Designing a minibinder for a mycobacteriophage gene 54 protein

The target is gene 54 protein from a Mycobacterium phage, a virus that infects mycobacteria. The site is a mostly helical surface that mixes small nonpolar residues with charged ones.

Target sequence: MSKRIVVISDTQIPFDDRKQLKAVVGFIGDTQPDEVVHIGDLMDYPSPSRWTKGSSEEFAQRIKPDSEQAKTRFLAPLRAVYDGPVGVHEGNHDRRPFDYLHKFAPALVEYADQFKFENLLDFDGFGVTVLPEFYKVAPGWISTHGHRGGVRVTQKSADTAYNAMQRFGTSVIIGHTHRQGIKPHTWGYGGHQKVLWSMEVGNLMNMKLAQYLKGATANWQSGFGLLTVDGNHVKPELVPIVGGRFSVDGHVWEV

The binder has 65 residues and faces the site with a helix and its third strand.

Starting binder: MRLRLEIDKRENGTVIRIIYPDDNSVKIVLEGVMDDEDLDDFVDFLYDFYKRQGYDDIEVVVIYH

Computed backbone of the complex, before any changes:
């Protein structure tokens, strides 16, 4: 019997697209996949500005309220409609509160555990697993956020994932680039060939707000990914969100 | 089918109960102070989701402490 894995990335709450996020969580509830994987940057946790750094306003107004928004916008709705396995990679944004405490307030390190990503979002209470940096998501496939491992980030869809596939020697799904792309590549020679896949899943961010904050138009796409697994057979699939909708298996979800 | 959504607003959190026709229920605990707009969006999400699942009689009850 085949399995379906839903793969989402880069929600970066509170800068998520609320309608897209609701529709994707609704899709998970409607279709009941065998596993849900969030590849990371679930949170944004913006870095302190040069104007607030070192002040009482530095992280105080962001960490707790933003963490509660993630629970209300994502974790709780997901667990209301879906009981299956949920795994989350820790992206570079997700680590910011913990990394900041360790770097700039070492006298408080014994309190640092409560600033861990999984504790800020109460993963135990929601039955969510923090995934290792490299997770075997399916036979011959890993997922990873894509910000580590010496992978060169490029401008074209699927090219960063291709660099990751080459470096790690396996089919790979990444986030981080905010682009959607999927690319096979045949390795080997003679009768000893193997196809490896490179996959980038896109984001679920409010694109107008993200473009405003970046000050330029980015080559980003909204969407998510699916893996269909039957034994050692793995079929990757991208699901773009375009014009306020997406479709899977001939069915349409309105955003 | 009938469904009951209970939203129990407390000083330091909110408890949401989803009560099915067979009296089984799911409990979701949100600790800390919630943004009312985000909470309203969550309740609307649940209402719309269960409407699509065929629950045409959904009672929403808000309880304050």
């Amino acid at each position: 019997m085949s399995k379906r894995i839903v793969v989402i990335s880069d929600t970066q709450i509170p800068f998520d697209d609320r309608k897209q996020l609701k529709a994707v969580v609704g899709f998970i509830g409607d279709t009941q996949p065998d596993e849900v994987v969030h590849i990371g940057d679930l949170m944004d946790y913006p870095s302190p500005s040069r104007w607030t750094k070192g002040s009482s306003e530095e992280f105080a107004q962001r960490i707790k309220p933003d963490s509660e928004q993630a629970k209300t916008r994502f974790l709780a709705p997901l667990r209301a409609v879906y009981d299956g396995p949920v795994g989350v990679h820790e992206g570079n944004h997700d680590r910011r509160p913990f990394d900041y405490l360790h770097k700039f307030a070492p006298a408080l390190v014994e309190y640092a555990d409560q600033f861990k990503f999984e504790n800020l979002l109460d993963f135990d209470g929601f039955g969510v697993t923090v995934l290792p940096e490299f997770y075997k998501v399916a036979p011959g496939w890993i997922s990873t956020h894509g910000h580590r491992g010496g992978v060169r980030v490029t401008q074209k869809s699927a090219d960063t994932a291709y660099n990751a596939m080459q470096r790690f020697g396996t089919s790979v799904i990444i986030g981080h680039t905010h682009r959607q792309g999927i690319k096979p590549h045949t390795w080997g020679y003679g009768g000893h060939q193997k196809v490896l896949w490179s996959m980038e899943v896109g984001n679920l961010m409010n694109m107008k707000l993200a473009q405003y904050l970046k000050g330029a138009t980015a080559n980003w796409q909204s969407g998510f990914g699916l893996l269909t697994v039957d034994g050692n057979h793995v079929k990757p699939e991208l699901v773009p969100i375009v014009g306020g909708r997406f479709s899977v298996d001939g069915h349409v979800w309105e955003v | 089918m009938r469904l009951r959504l209970e939203i129990d607003k407390r000083e330091n959190g909110t408890v949401i109960r989803i009560i099915y026709p067979d009296d089984n229920s799911v409990k979701i605990v949100l600790e800390g102070v919630m943004d009312d707009e985000d909470l309203d969006d969550f309740v609307d999400f649940l209402y719309d989701f269960y409407k699509r699942q065929g629950y045409d009689d959904i009672e929403v009850v808000v309880i304050y402490h």

All structures and binding outcomes here are computational predictions, not measurements. Each mutant is made from the template, meaning the best design so far, and substitutions are always in the binder.

What does D41P+F49M do to the binder's helix? D41 forms a salt bridge with target R18, and F49 rests against target G29 and V81.

Result: The modelled interface deteriorates sharply, and the mutant cannot be placed reliably. Proline may disrupt the helix while methionine gives up aromatic packing, but the two effects cannot be separated.

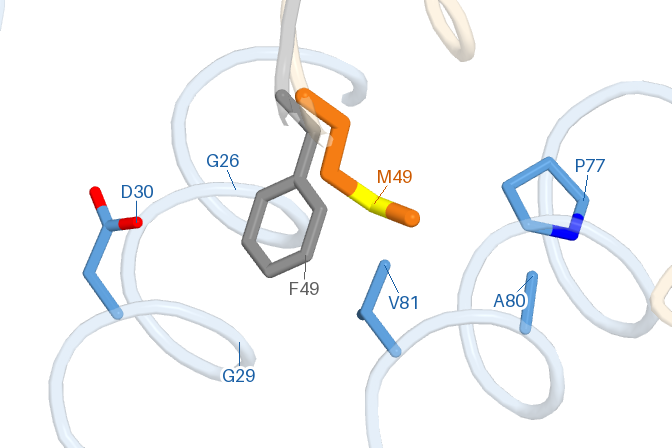
F49M overlaid on the template's pose near target G29 and V81, with the old side chain gray, the new one orange and target residues blue. Dashes in these pictures mark polar contacts in a single prediction; the description keeps to bonds found in a majority of the models.

Does V33L make a difference? This loop valine only grazes target E68.

Result: Predicted binding is about the same, and the template stays. The leucine finds no lasting contact, so its extra carbon apparently adds little.

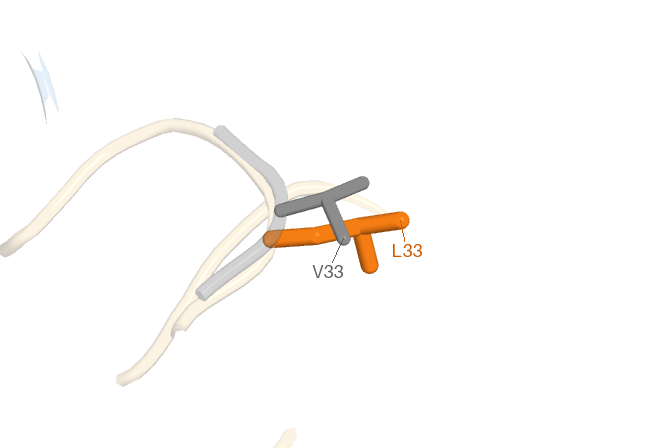
V33L, with no target residue close enough to draw.

How about I18V, which shortens a second-strand residue just within reach of target A80?

Result: The modelled interface is no better or worse, so I18 remains. The valine makes no steady contact, and gains and losses along the binder's third strand seem to cancel out.

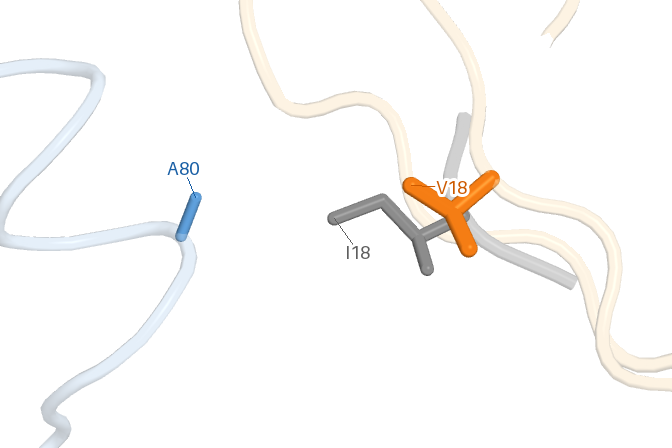
I18V beside target A80.

What happens with M34R+F49Y? Loop residue M34 brushes target T72, while F49 lies against target G29 and V81.

Result: This mutant is predicted to bind more tightly and becomes the template. Y49 keeps the ring's packing and adds a hydrogen bond to the backbone of target G29. R34 has no steady partner here, making tyrosine the likelier contributor, though neither substitution is tested alone.

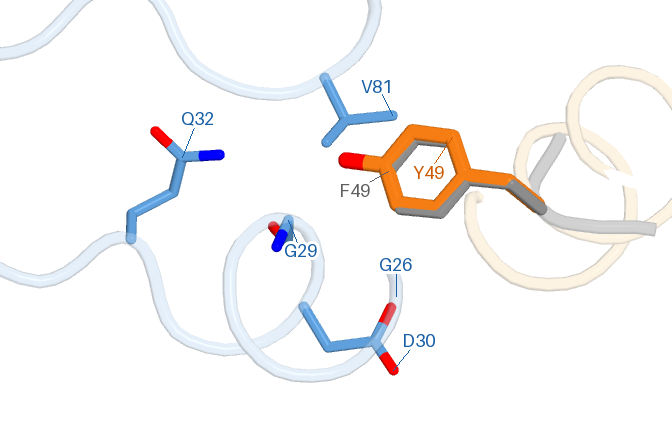
F49Y among target G26, G29, D30 and V81.

How does the helix respond to D38S+F42V? D38 forms salt bridges with target R18 and R73, hydrogen bonds to Q69 and packs against T72 and R73. F42 covers target A76, P77 and A80.

Result: The mutant is expected to be a weaker binder and is dropped. Both smaller residues contact only target T72, with S38 making a backbone hydrogen bond. Lost charge pairing and lost nonpolar coverage are both plausible causes.

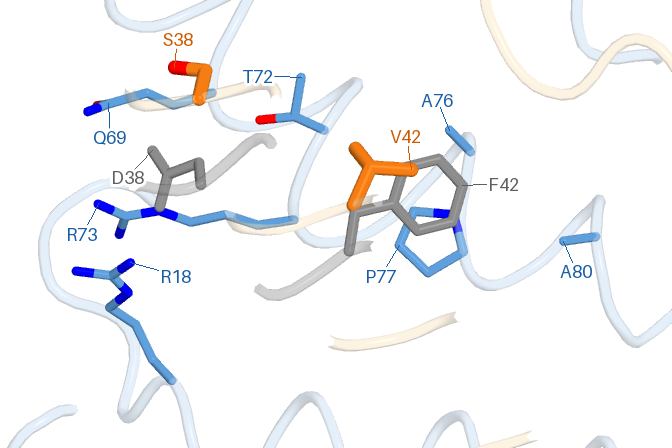
D38S+F42V with target R18, T72, R73, A76 and P77.

What comes of E31R+F42S+F45M+Q53N? Strand residue E31 skims target E68, F42 covers the patch around target P77, F45 lies across target K22, V25, G26, P77 and V81, and Q53 hydrogen bonds to target D30.

Result: Predicted binding is far weaker, with no dependable bound arrangement. Removing two aromatic rings probably strips the helix of its main hydrophobic contact, although any of the four changes could contribute.

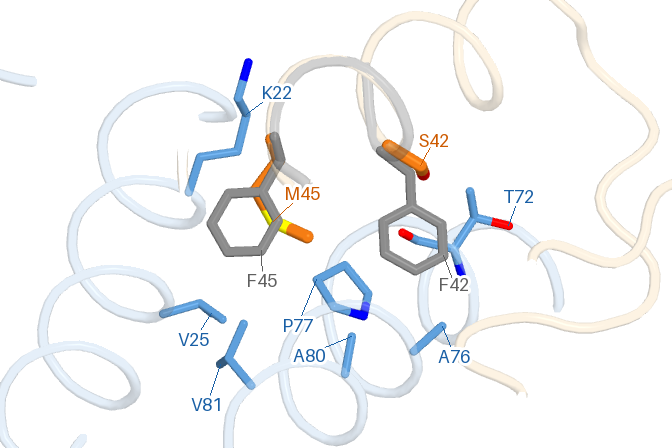
F45M and F42S overlaid on the template's pose near target V25, P77 and V81.

And L30F+F42Y+R52M+Q53R? Strand residue L30 leans on target K71 and T72, and F42 on target A76, P77 and A80. R52 and Q53 hold target D30 by a salt bridge and a hydrogen bond, respectively.

Result: The modelled interface deteriorates badly, leaving no trustworthy placement. Crowding at position 30, a buried hydroxyl at 42 or the loss of R52's charge could each be responsible.

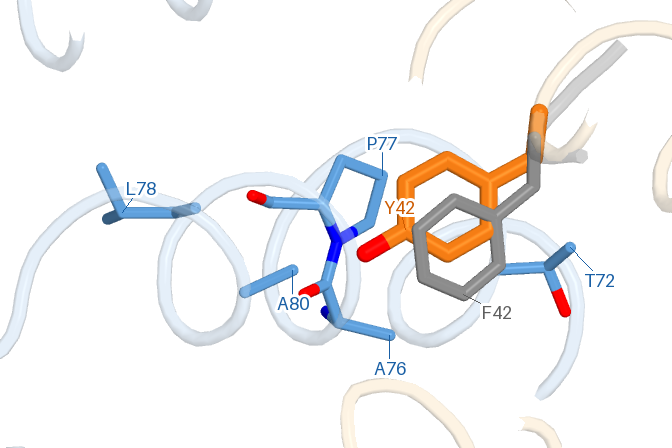
F42Y overlaid on the template's pose near target A76, P77 and A80.

What does L30E do, putting an acid where leucine meets target K71 and T72?

Result: The mutant is predicted to bind much more weakly. E30 forms no salt bridge with that lysine and only grazes target A76, while binder I28 and D38 also lose contacts. The position seems to need nonpolar packing, which the carbon chain of a target lysine can offer despite its charged tip.

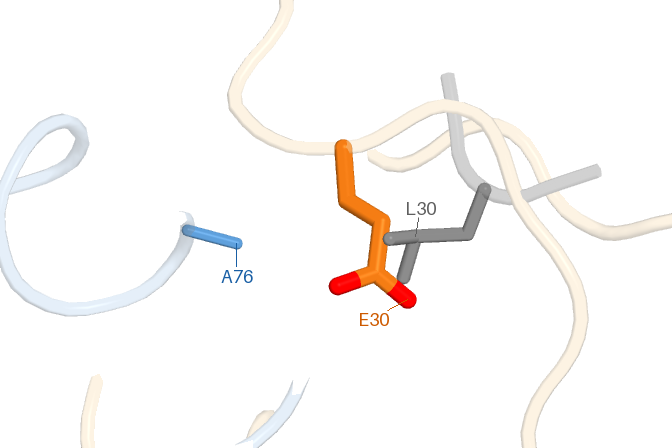
L30E near target A76, with the template overlaid on the mutant's pose.

What follows from R52E, at the helix residue that pairs with target D30?

Result: A far weaker binder is expected, so R52 stays. E52 sits close to target D30, and replacing a salt bridge with two neighboring negative charges is the likely cause.

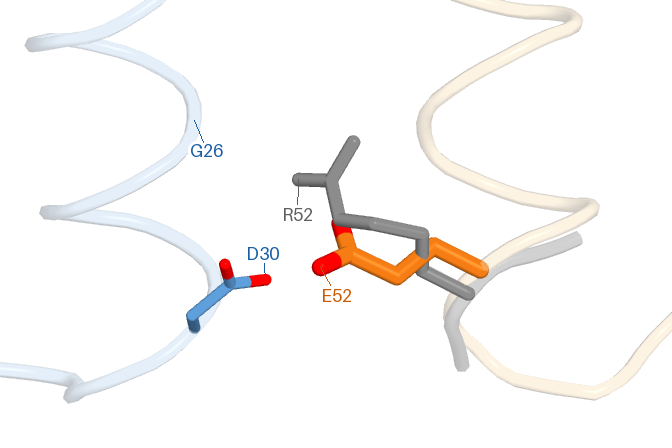
R52E with target G26 and D30.

Does Y20F matter? It removes the hydroxyl from a second-strand residue in marginal contact with target A80.

Result: Predicted binding hardly moves, and the template is retained. F20 has no steady target contact, suggesting that the hydroxyl contributes little to the interface.

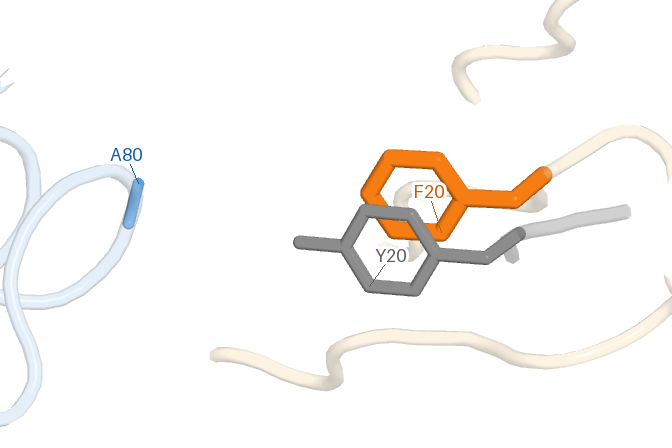
Y20F beside target A80.

What about F45W, enlarging the ring that lies across target K22, V25, G26, P77 and V81?

Result: The modelled interface holds level, and F45 is kept. Tryptophan preserves most of the packing, losing target G26 but gaining a hydrogen bond to the backbone of target K22. The surface appears to accept either aromatic ring.

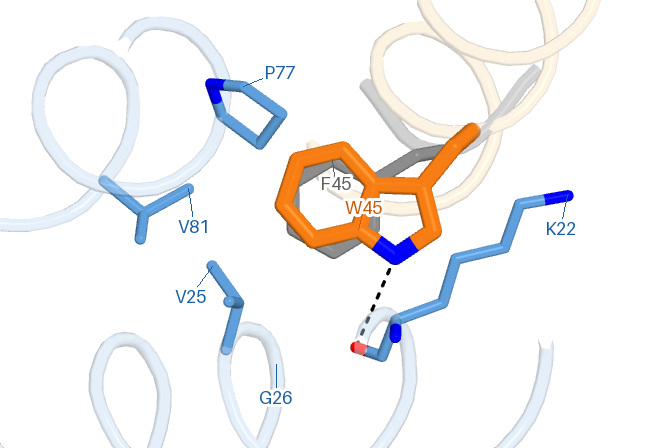
F45W against target K22, V25, P77 and V81.

How does V29I+Q53K fare? Strand residue V29 scarcely reaches target F126, and Q53 hydrogen bonds to target D30.

Result: Expected binding is essentially unchanged, and neither substitution is adopted. I29 has no steady contact, and K53 only brushes target D30. The hydrogen bond may be dispensable, or lysine's charge may compensate for it.

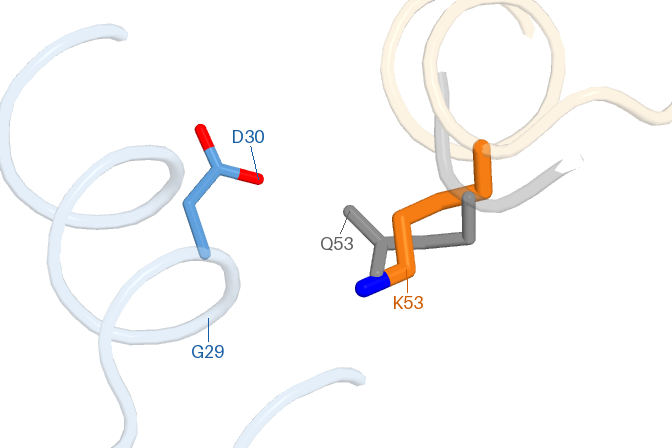
Q53K near target G29 and D30.

What if F45L+L46W shifts bulk along the helix? F45 spans the target patch around V25 and V81, whereas L46 hardly meets target A80.

Result: Predicted binding falls steeply, and no reliable complex emerges. Leucine may cover too little of the patch, or tryptophan may not fit at position 46.

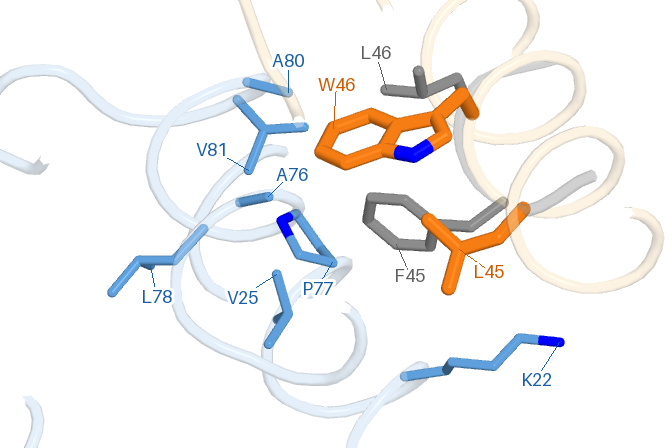
F45L+L46W overlaid on the template's pose near target V25, P77, A80 and V81.

What is the effect of F42K+R52K? F42 sits on target A76, P77 and A80, and R52 pairs with target D30.

Result: The mutant is expected to be a much weaker binder, and its position on the target is uncertain. Since K52 remains positive, suspicion falls on the charge that K42 brings to a nonpolar patch, though the pair does not isolate it.

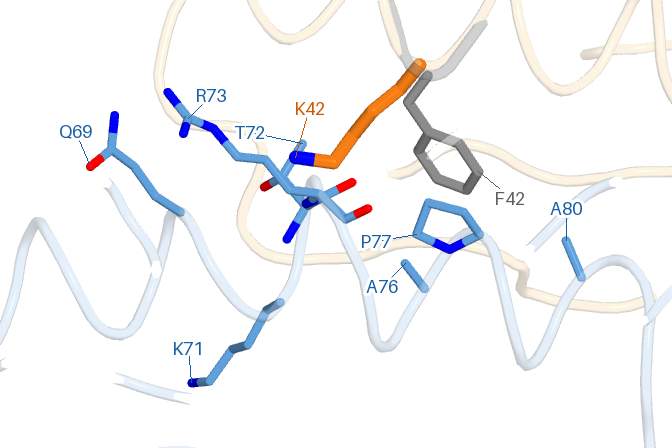
F42K overlaid on the template's pose near target A76, P77 and A80.

What does V26K do at a third-strand position with no steady target contact?

Result: The modelled interface improves, and this mutant becomes the template. K26 forms a salt bridge with target D83, hydrogen bonds to the backbones of target R79 and A80, and packs against A80. Binder L30 also gains contact with target A76. Lysine's length and charge probably let it engage polar groups that valine cannot.

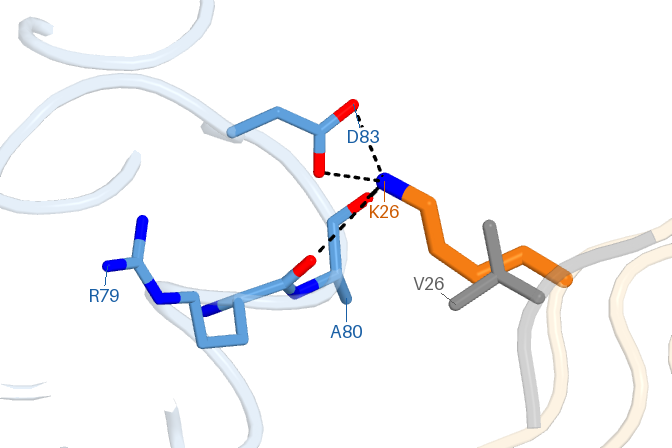
V26K with target R79, A80 and D83.

Where does R10Y+E31K lead? R10, on the first strand, has no regular target partner, and E31 lightly touches target E68.

Result: Predicted binding stays about level, so the template stands. Y10 makes no steady contact, K31 still only skims target E68, and binder L30 loses its contact with target A76. Neither new side chain seems to find a useful partner.

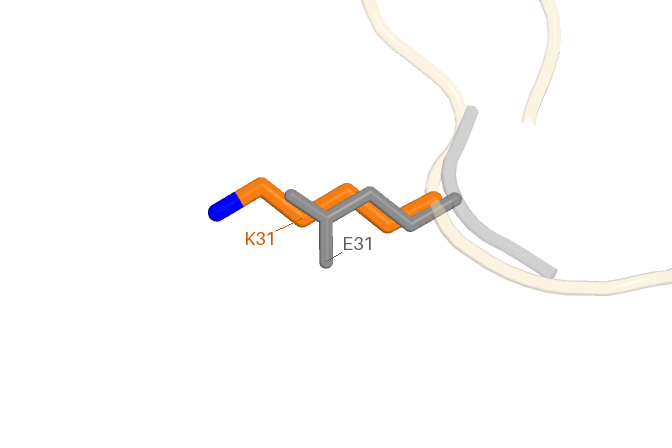
E31K, with no target residue close enough to draw.

What happens with T14V+I16V+E31K+D35S? Second-strand residues T14 and I16 lack steady target contacts, E31 grazes target E68, and loop residue D35 grazes target Q69.

Result: The mutant is predicted to bind more tightly, and all four substitutions are kept. K31 now packs against target D122, forms a salt bridge with it and makes a backbone hydrogen bond to target K71. V14, V16 and S35 make no steady contacts. Binder L30 and V33 gain packing, while binder R34 loses the contacts it has with target E68 in the template. Because E31K brings no gain alongside R10Y, its companions here may help position the strand and loop, but the contacts do not show how.

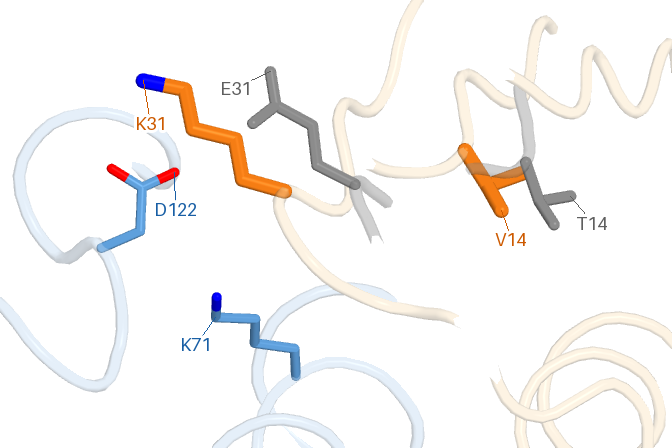
E31K and T14V, with target K71 and D122.

This last mutant is the best design overall and is expected to be a far stronger binder than the start. It carries T14V+I16V+V26K+E31K+M34R+D35S+F49Y.

Final binder: MRLRLEIDKRENGVVVRIIYPDDNSKKIVLKGVRSDEDLDDFVDFLYDYYKRQGYDDIEVVVIYH

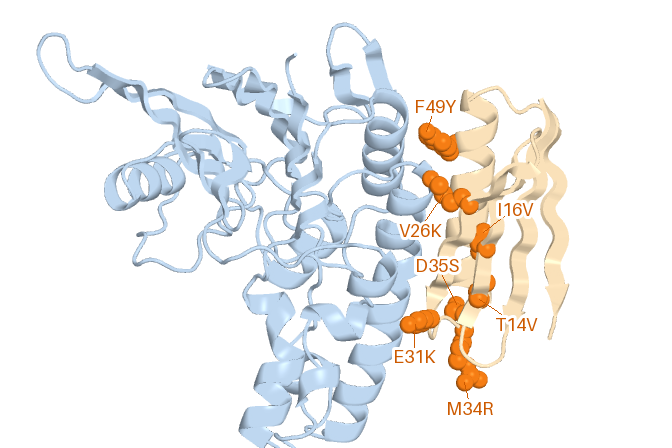
The final complex, with the target pale blue, the binder pale orange and side chains that differ from the start as orange spheres.

For this target, the predictions favor a nonpolar center with polar partners around it. On the binder's helix, F42 and an aromatic residue at 45 cover the target surface around V25, A76, P77 and V81, and tyrosine at 49 combines packing with a hydrogen bond to target G29. On the third strand, nonpolar I28 and L30 extend the packing.

At the edges, the predictions favor positive side chains facing the target's acids: binder R52 for target D30, K26 for target D83 and, where it can reach, K31 for target D122. Binder D38 and D41 supply polar contacts to target Q69, R18 and K22. The clearest things to avoid are glutamates at binder positions 30 and 52. Combinations that replace F42, remove the ring at 45 or put proline in the helix are also predicted to bind more weakly, while conservative swaps at the fringe change little on their own.